# A minibinder at the strands and loops of GrpE

This site on Protein GrpE from Rhodobacterales posed a mixed chemical problem. Its strands and loops placed nonpolar side chains beside charged groups and exposed backbone, so a binder had to cover greasy surface without leaving buried polar atoms unpaired.

Target sequence: MTDQNEQPMDDFLNDPLADQDEDAVLRLTAERDEMRDKWMRALADAENSRKRADKDRRDAENYGGSRLARDLLPVHDALTRALDAATDEQRAAASALIEGVDLTLRELSNVFTKHGITVIRPELGEKFDPTFHEAMFEAPAPGTVAGEVIQVMDNGFRLHDRLLRPAKVGVSSTPAS

Starting minibinder, 74 residues: GEIIVRIIGFSRAPELTEEVRRRFLREAEYYLQMFLRAYGLDGYPPENIEILRVYISERVPEGIHLTVEYLVRQ

Computed backbone of the complex, before any changes:
Amino acid sequence: MTDQNEQPMDDFLNDPLADQDEDAVLRLTAERDEMRDKWMRALADAENSRKRADKDRRDAENYGGSRLARDLLPVHDALTRALDAATDEQRAAASALIEGVDLTLRELSNVFTKHGITVIRPELGEKFDPTFHEAMFEAPAPGTVAGEVIQVMDNGFRLHDRLLRPAKVGVSSTPAS
Amino acid sequence: GEIIVRIIGFSRAPELTEEVRRRFLREAEYYLQMFLRAYGLDGYPPENIEILRVYISERVPEGIHLTVEYLVRQ
């Protein structure tokens, strides 16, 4: 009486072939659910891997030159110090040389800007900020209070959002009155 | 009068050897002169400038932070 190819329900609620089909359905449903869970985990893993690869690609585009940039910062420092050390008498006596150094520093700074390198230079009197500043000396200075920047020794630099180095500053040690 | 100027530096060396000390003090003298010039104190004779001490102010995995204290007499 019981043929799985026949669709009409009849008087038999507990067909032995229907019980075997019910057990197979339960088994296949469990296998499908397990495979679906594995498939969903694989999709999540693939999406996470893709997101990481996209981030890595963007970071390489923006930050791939960071080692070279850090190694060029001492060159920028040396040029800046040379110009800052020049007296008015020296500038007058060797004006072409000083102008050449100044143009060299300007061109280096233009290259930095082109590649997303920006300068960190605190204002004198600004409060020392250890996030962006490194204290190189502490000294009393008239008209200041402890914790104020009284001199900028070297500029800090940032490559896009990444700190290459902090600004090197002198900080006041003058006690508050 | 007298003021105390503290110059802070960094070395990748693990200890304050005589070589490290000499290199640090050479750099520190440059920063000292920059400070003195900025505040109108340049031109003091060397005898008006005394090193009080040089010491390791902090140890980090990358090296040591150094401090020199100068006494500057006006």
């Amino acid at each position: 009486m019981t043929d799985q190819n026949e669709q009409p329900m009849d008087d038999f609620l507990n067909d032995p072939l229907a019980d075997q089909d019910e057990d197979a359905v339960l088994r296949l449903t469990a296998e499908r659910d397990e495979m679906r869970d594995k498939w969903m985990r694989a999709l999540a893993d693939a999406e996470n891997s893709r997101k990481r690869a996209d981030k890595d690609r963007r970071d390489a585009e923006n930050y791939g030159g960071s080692r070279l940039a850090r190694d060029l910062l001492p060159v920028h420092d040396a040029l800046t110090r040379a110009l800052d050390a020049a007296t008015d008498e020296q500038r007058a006596a060797a004006s072409a040389l000083i102008e050449g150094v100044d143009l060299t520093l300007r061109e280096l700074s233009n290259v930095f800007t082109k590649h997303g390198i920006t300068v960190i230079r605190p204002e004198l009197g600004e409060k020392f900020d250890p996030t962006f500043h490194e204290a190189m000396f502490e000294a009393p200075a008239p008209g200041t209070v402890a914790g104020e920047v009284i001199q900028v020794m070297d500029n800090g630099f940032r490559l896009h959002d990444r700190l290459l180095r902090p600004a090197k500053v002198g900080v006041s040690s003058t006690p508050a009155s | 009068g007298e003021i105390i100027v503290r110059i802070i530096g960094f070395s990748r060396a693990p200890e304050l050897t005589e070589e490290v000390r000499r290199r640090f003090l050479r750099e520190a003298e440059y920063y000292l002169q920059m400070f003195l010039r900025a505040y109108g104190l340049d031109g003091y004779p060397p005898e008006n400038i005394e090193i009080l001490r040089v010491y390791i102010s902090e140890r980090v995995p990358e090296g040591i932070h150094l401090t020199v204290e100068y006494l500057v007499r006006q």

All structures and binding effects described here came from computational prediction, and none was measured. Each variant was compared with the parent sequence, meaning the best design up to that point.

## Strand 3 and strand 1

The substitution V72I changed a valine in the binder's strand 3 that had no stable contact with the target. Predicted affinity was essentially unchanged. Isoleucine also stayed out of the interface, which probably explained the result, and valine was retained.

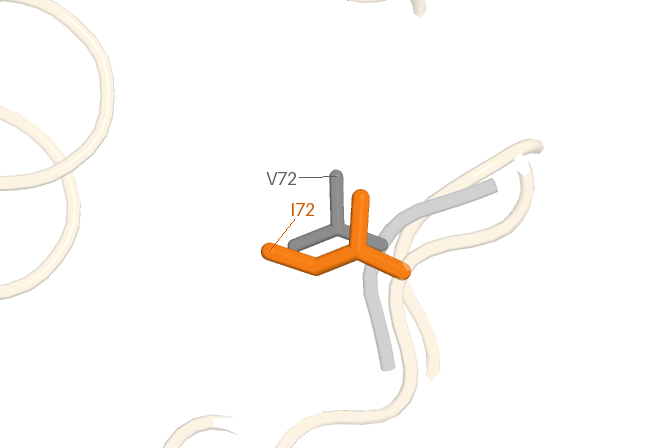
V72I, with no target residue near enough to draw; close-ups show old side chains in gray, new ones in orange and target residues in blue. Each close-up shows one of several predicted models, with close polar atoms joined by dashes; the description keeps to bonds found in a majority of the models.

In strand 1, I7V shortened an isoleucine that rested against the target's Phe137. Predicted affinity increased greatly, and this variant became the parent sequence. Valine only grazed the target's Met136 and Phe137, so the contacts did not explain the gain. The smaller side chain may have let the strand settle more easily.

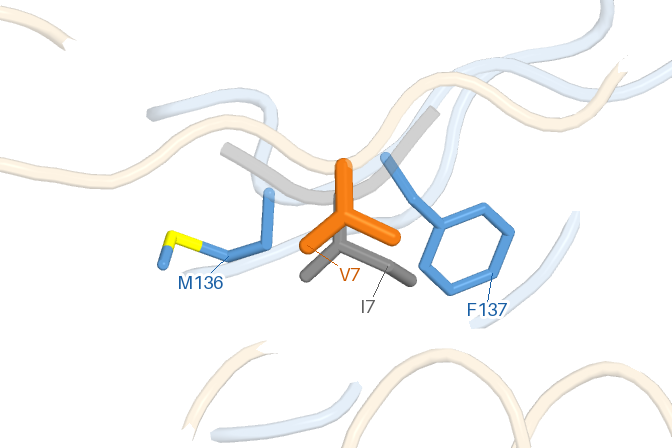
I7V beside the target's Met136 and Phe137.

I8F replaced an isoleucine that lay against the target's Glu138 and shared a backbone hydrogen bond with Met136. The predicted effect was positive, and the substitution was carried forward. Phenylalanine kept that bond and spread across Ala135, Met136, Phe137 and Glu138, while the binder's Arg6 gained a salt bridge to Glu138. The broad ring probably covered this stretch better.

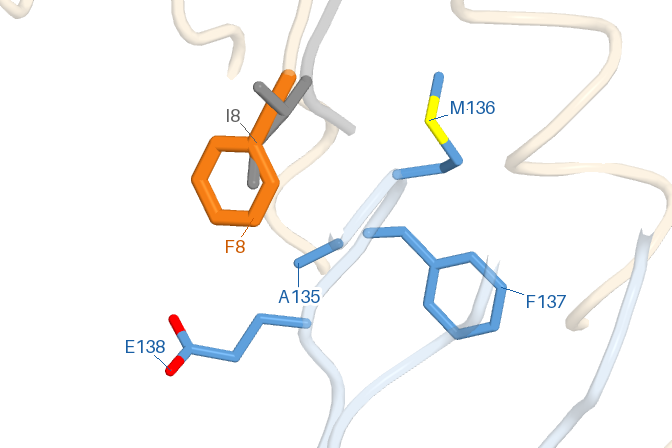
I8F with the target's Ala135, Met136, Phe137 and Glu138.

I4S and R6D came together. The binder's Ile4 had brushed the target's Glu138, Ala139, Pro140 and Ser173, while Arg6 held Glu138 through both a backbone hydrogen bond and the salt bridge. Predicted affinity was far lower, and the pair was dropped. The variant could not be placed reliably on the target. Repulsion between aspartate and Glu138 was plausible, although the effects of the substitutions could not be separated.

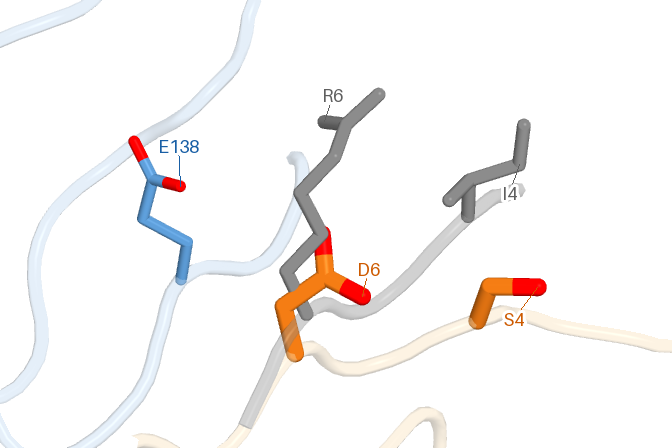
R6D and I4S, with the target's Glu138.

V5H put histidine in place of a valine packed against the target's Ala139. The predicted effect was strongly negative, so valine stayed. Histidine still touched Ala139, leaving no obvious cause among the contacts, but a larger, more polar ring may have fitted poorly there.

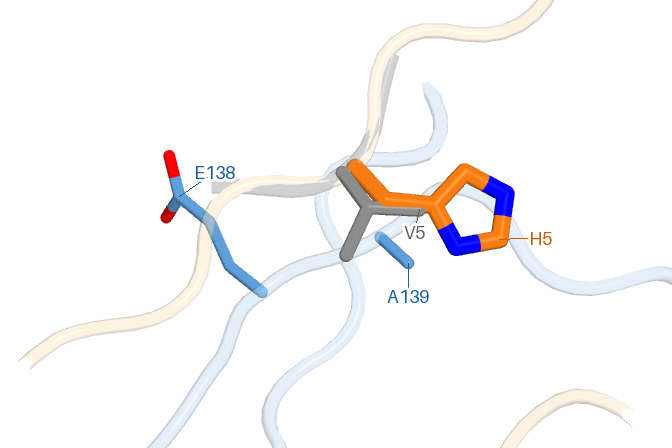
V5H near the target's Glu138 and Ala139.

## Helix position 39 and the strand pairing

In the binder's helix 1, Y39V removed a tyrosine that contacted the target's Ala141 and Ile150 and hydrogen-bonded to the Ile150 backbone. Predicted affinity held about level, and the parent sequence stood. Valine made no persistent target contact, suggesting that the tyrosine's interactions brought little net benefit.

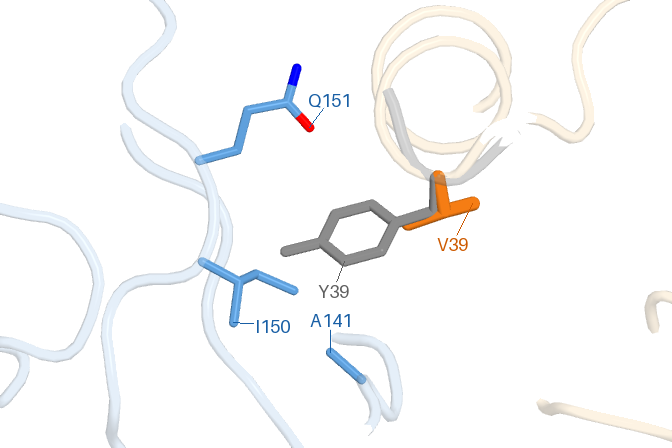
Y39V with the target's Ala141, Ile150 and Gln151.

I4T altered only the binder's Ile4, with its glancing contacts to the target's Glu138, Ala139, Pro140 and Ser173. The predicted effect was neutral, and it was not adopted. Threonine skimmed the same residues except Ser173. So peripheral a side chain apparently could accommodate a hydroxyl.

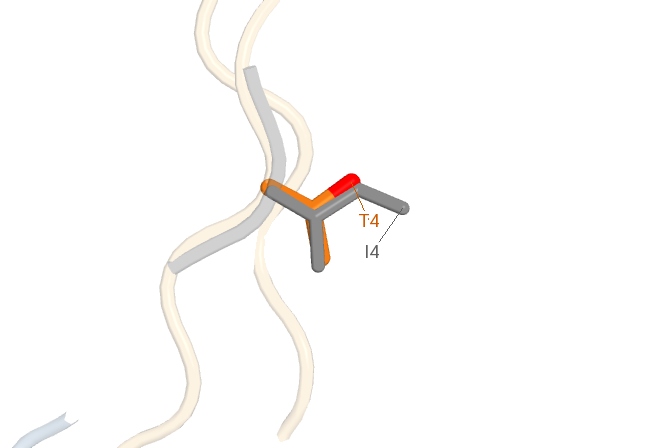
I4T, with no target residue close enough to be shown.

Y39P exchanged the tyrosine lying against the target's Ala141 and Ile150 for proline. There was no appreciable change in predicted affinity, and tyrosine was kept. Proline had no lasting contact with the target. It often disrupts helices because it lacks a backbone amide hydrogen, but this position seemed to tolerate it.

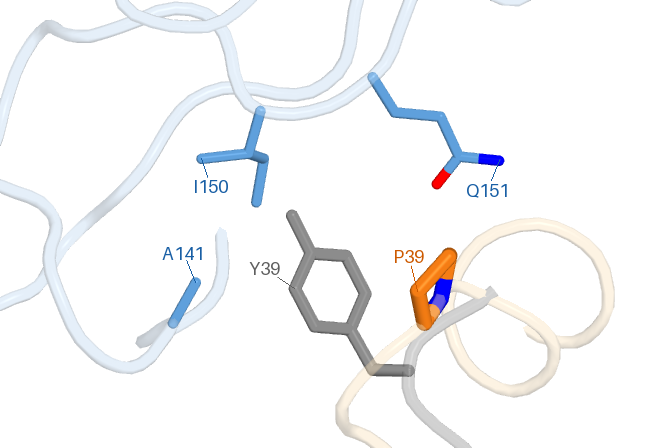
Y39P alongside the target's Ala141, Ile150 and Gln151.

R6N placed a short, neutral amide where arginine had made its salt bridge and backbone hydrogen bond to the target's Glu138. Predicted affinity decreased sharply, and the variant was set aside.

The binder shifted: its Asn6 lay against Met136 and hydrogen-bonded to the backbones of Ala135 and Met136, while its Ile4 took over the backbone pairing with Glu138. Binder Phe8 lost its bond to Met136 and reached Glu134, binder Ile3 moved from Pro140 to Ala139, and binder Val5 left Ala139. The strand had apparently slipped by about two residues, suggesting that arginine helped set its register.

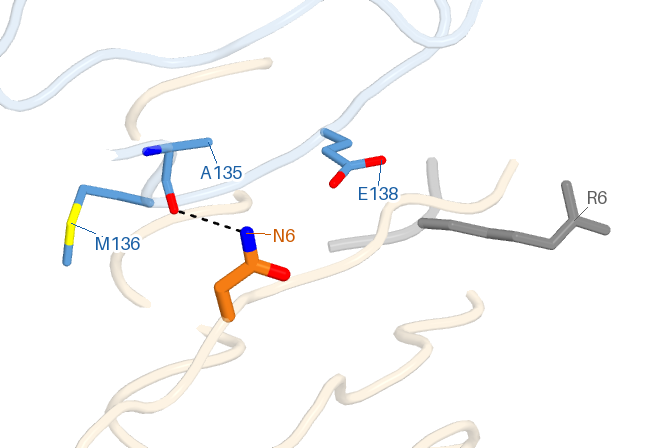
R6N, with the old binder laid onto the new pose and the target's Ala135, Met136 and Glu138 drawn.

With Y39L, leucine replaced the ring that touched the target's Ala141 and Ile150. Predicted affinity was comparable to that of the parent sequence, which was retained. Leucine did not consistently reach the target, again implying that these contacts were dispensable.

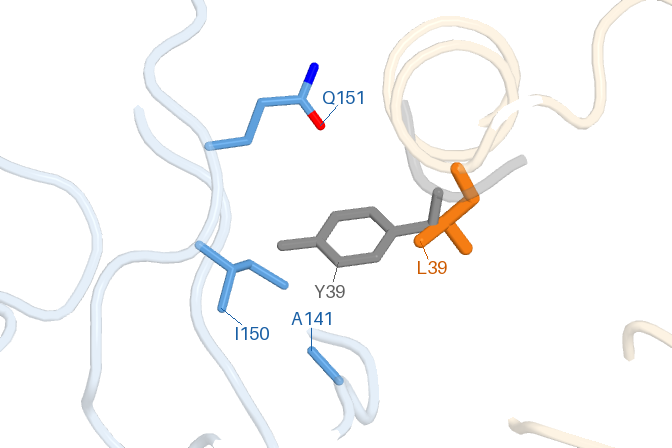
Y39L and the target's Ala141, Ile150 and Gln151.

Y39F removed just the hydroxyl from the same tyrosine, the hydrogen-bond partner of the target's Ile150 backbone. The predicted effect was negligible, and the substitution was not kept. Phenylalanine preserved the packing against Ala141 and Ile150 without the bond, which perhaps had only repaid the cost of taking the hydroxyl out of water.

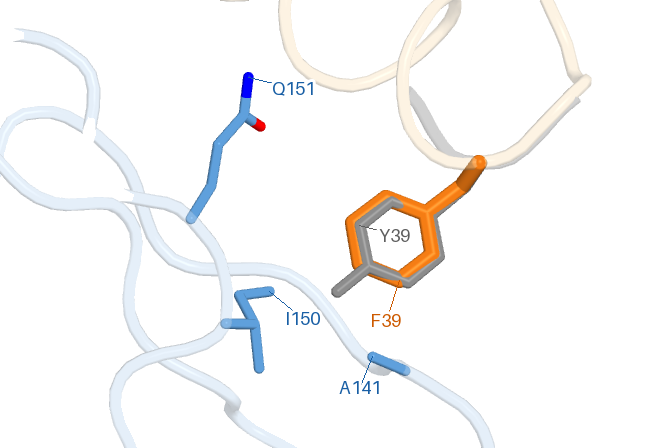
Y39F next to the target's Ala141, Ile150 and Gln151.

## Nonpolar contacts along the strand and helix

I3F enlarged a binder residue that leaned on the target's Pro140. Predicted affinity stayed about the same, so isoleucine remained. Phenylalanine met the same proline and found no further partner, which probably left its extra surface unused.

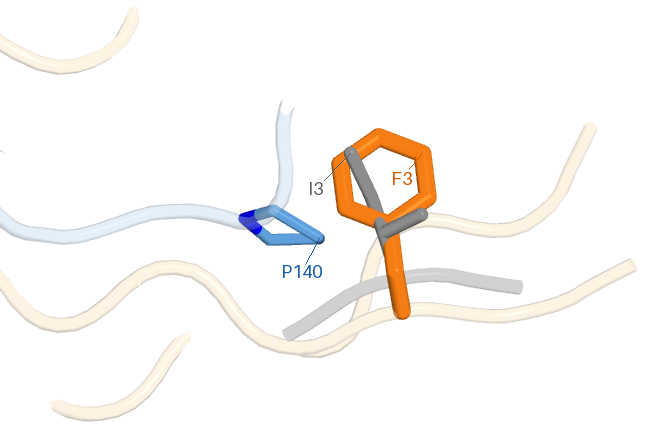
I3F beside the target's Pro140.

I4V and V7M were combined, changing the binder's loosely engaged Ile4 near the target's Glu138 and its Val7, which in this parent sequence packed against Phe137. Predicted affinity was much lower, and neither was carried forward.

Val4 formed a backbone hydrogen bond with Glu138, Met7 had no stable target contact, and binder Val5 lost Ala139. On the binder's helix, Tyr31 gained contact with Phe137 and Phe35 with Ala141. A long methionine unseating the strand would fit the earlier advantage of valine over isoleucine, but this variant did not isolate it.

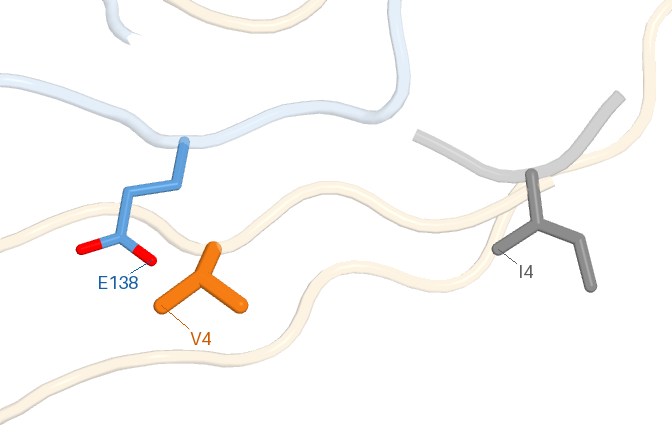
I4V near the target's Glu138, with the old binder laid onto the new pose.

Y31L replaced a helix tyrosine that covered the target's Met136 and Met153. The predicted effect was roughly neutral, leaving the parent sequence in place. Leucine contacted both methionines, although the backbone of the binder's Met34 lost its hydrogen bond to the target's Gln151. Nonpolar bulk seemed sufficient without an aromatic ring.

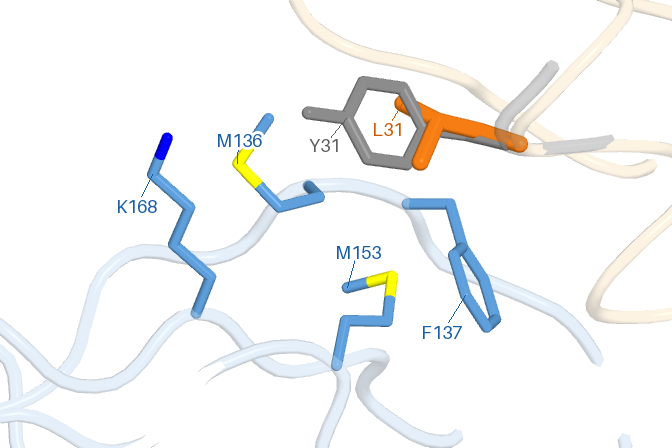
Y31L with the target's Met136, Phe137, Met153 and Lys168.

V5K introduced lysine at the valine facing the target's Ala139. Predicted affinity decreased steeply, and the variant was discarded. No reliable bound arrangement emerged. Together with the histidine result, this suggested that the spot suited a compact nonpolar side chain, though size and polarity could not be told apart.

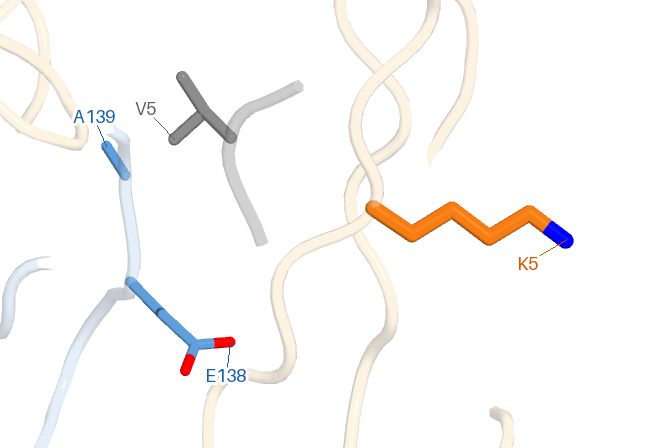
V5K laid onto the earlier design's pose, with the target's Glu138 and Ala139.

## The helix face at positions 31, 34 and 35

M34S and F35Y were made together. The binder's Met34 had touched the target's Met153 and hydrogen-bonded through its backbone to Gln151, while Phe35 sat against Phe137, Ala139 and Ile150. Predicted affinity was higher, and both substitutions entered the parent sequence.

Ser34 gave up Met153 but kept the backbone bond and added a further hydrogen bond to Gln151. Tyr35 preserved the ring's packing and hydrogen-bonded to the backbone of the target's Pro140. Hydroxyls finding nearby polar partners offered a likely explanation, but neither substitution could be credited alone.

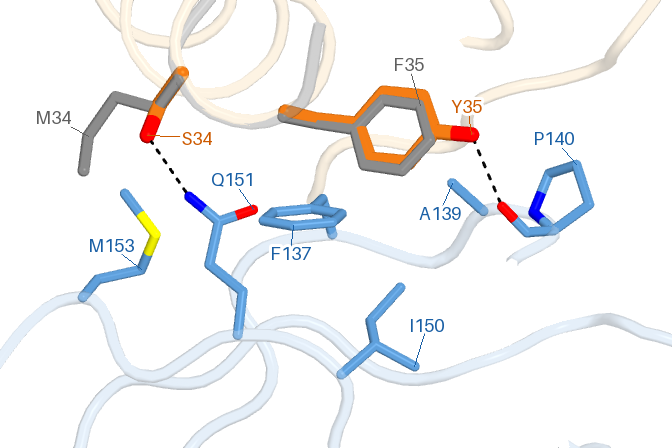
F35Y and M34S among the target's Phe137, Ala139, Pro140, Ile150, Gln151 and Met153.

Y31W put a larger ring in place of the tyrosine over the target's Met136 and Met153. Predicted affinity hardly moved, and tyrosine was retained. Tryptophan engaged the same methionines, whose flexibility may explain why leucine, tyrosine and tryptophan all fitted.

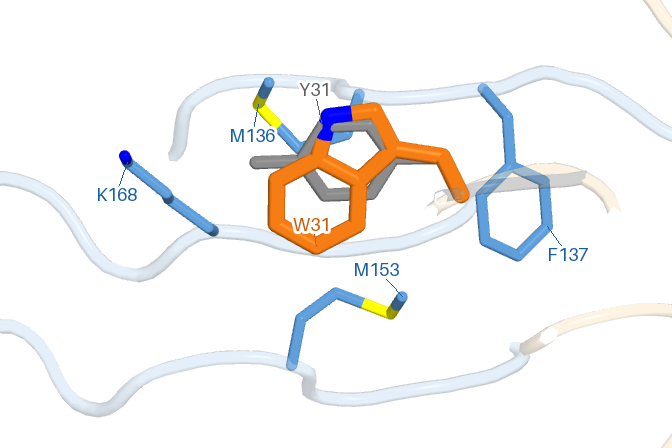
Y31W with the target's Met136, Phe137, Met153 and Lys168.

## The whole interface

The best design carried I7V, I8F, M34S and F35Y. Its interface was modelled with confidence, and its predicted affinity was far higher than that of the starting design.

Final sequence: GEIIVRVFGFSRAPELTEEVRRRFLREAEYYLQSYLRAYGLDGYPPENIEILRVYISERVPEGIHLTVEYLVRQ

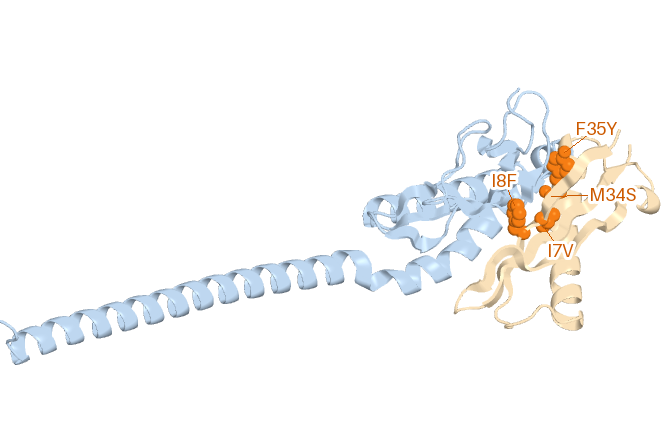
The final complex, with the target in pale blue, the binder in pale orange and side chains that differ from the start as orange spheres.

The predictions favored a binder strand paired through its backbone at positions 6 and 8 with the target's Glu138 and Met136. Along that strand they preferred compact valines at 5 and 7, facing Ala139 and Phe137, arginine at 6 to complement Glu138, and a broad phenylalanine at 8. On the helix, they favored nonpolar bulk at 31 over the methionines, and serine at 34 together with tyrosine at 35, combining ring packing with hydrogen bonds to Gln151 and the Pro140 backbone.

Binder positions 3, 4, 39 and 72 tolerated the single substitutions tried, without gain. The changes to avoid, as predicted, were large polar residues at 5, loss of arginine at 6 and, less certainly, long side chains at 7.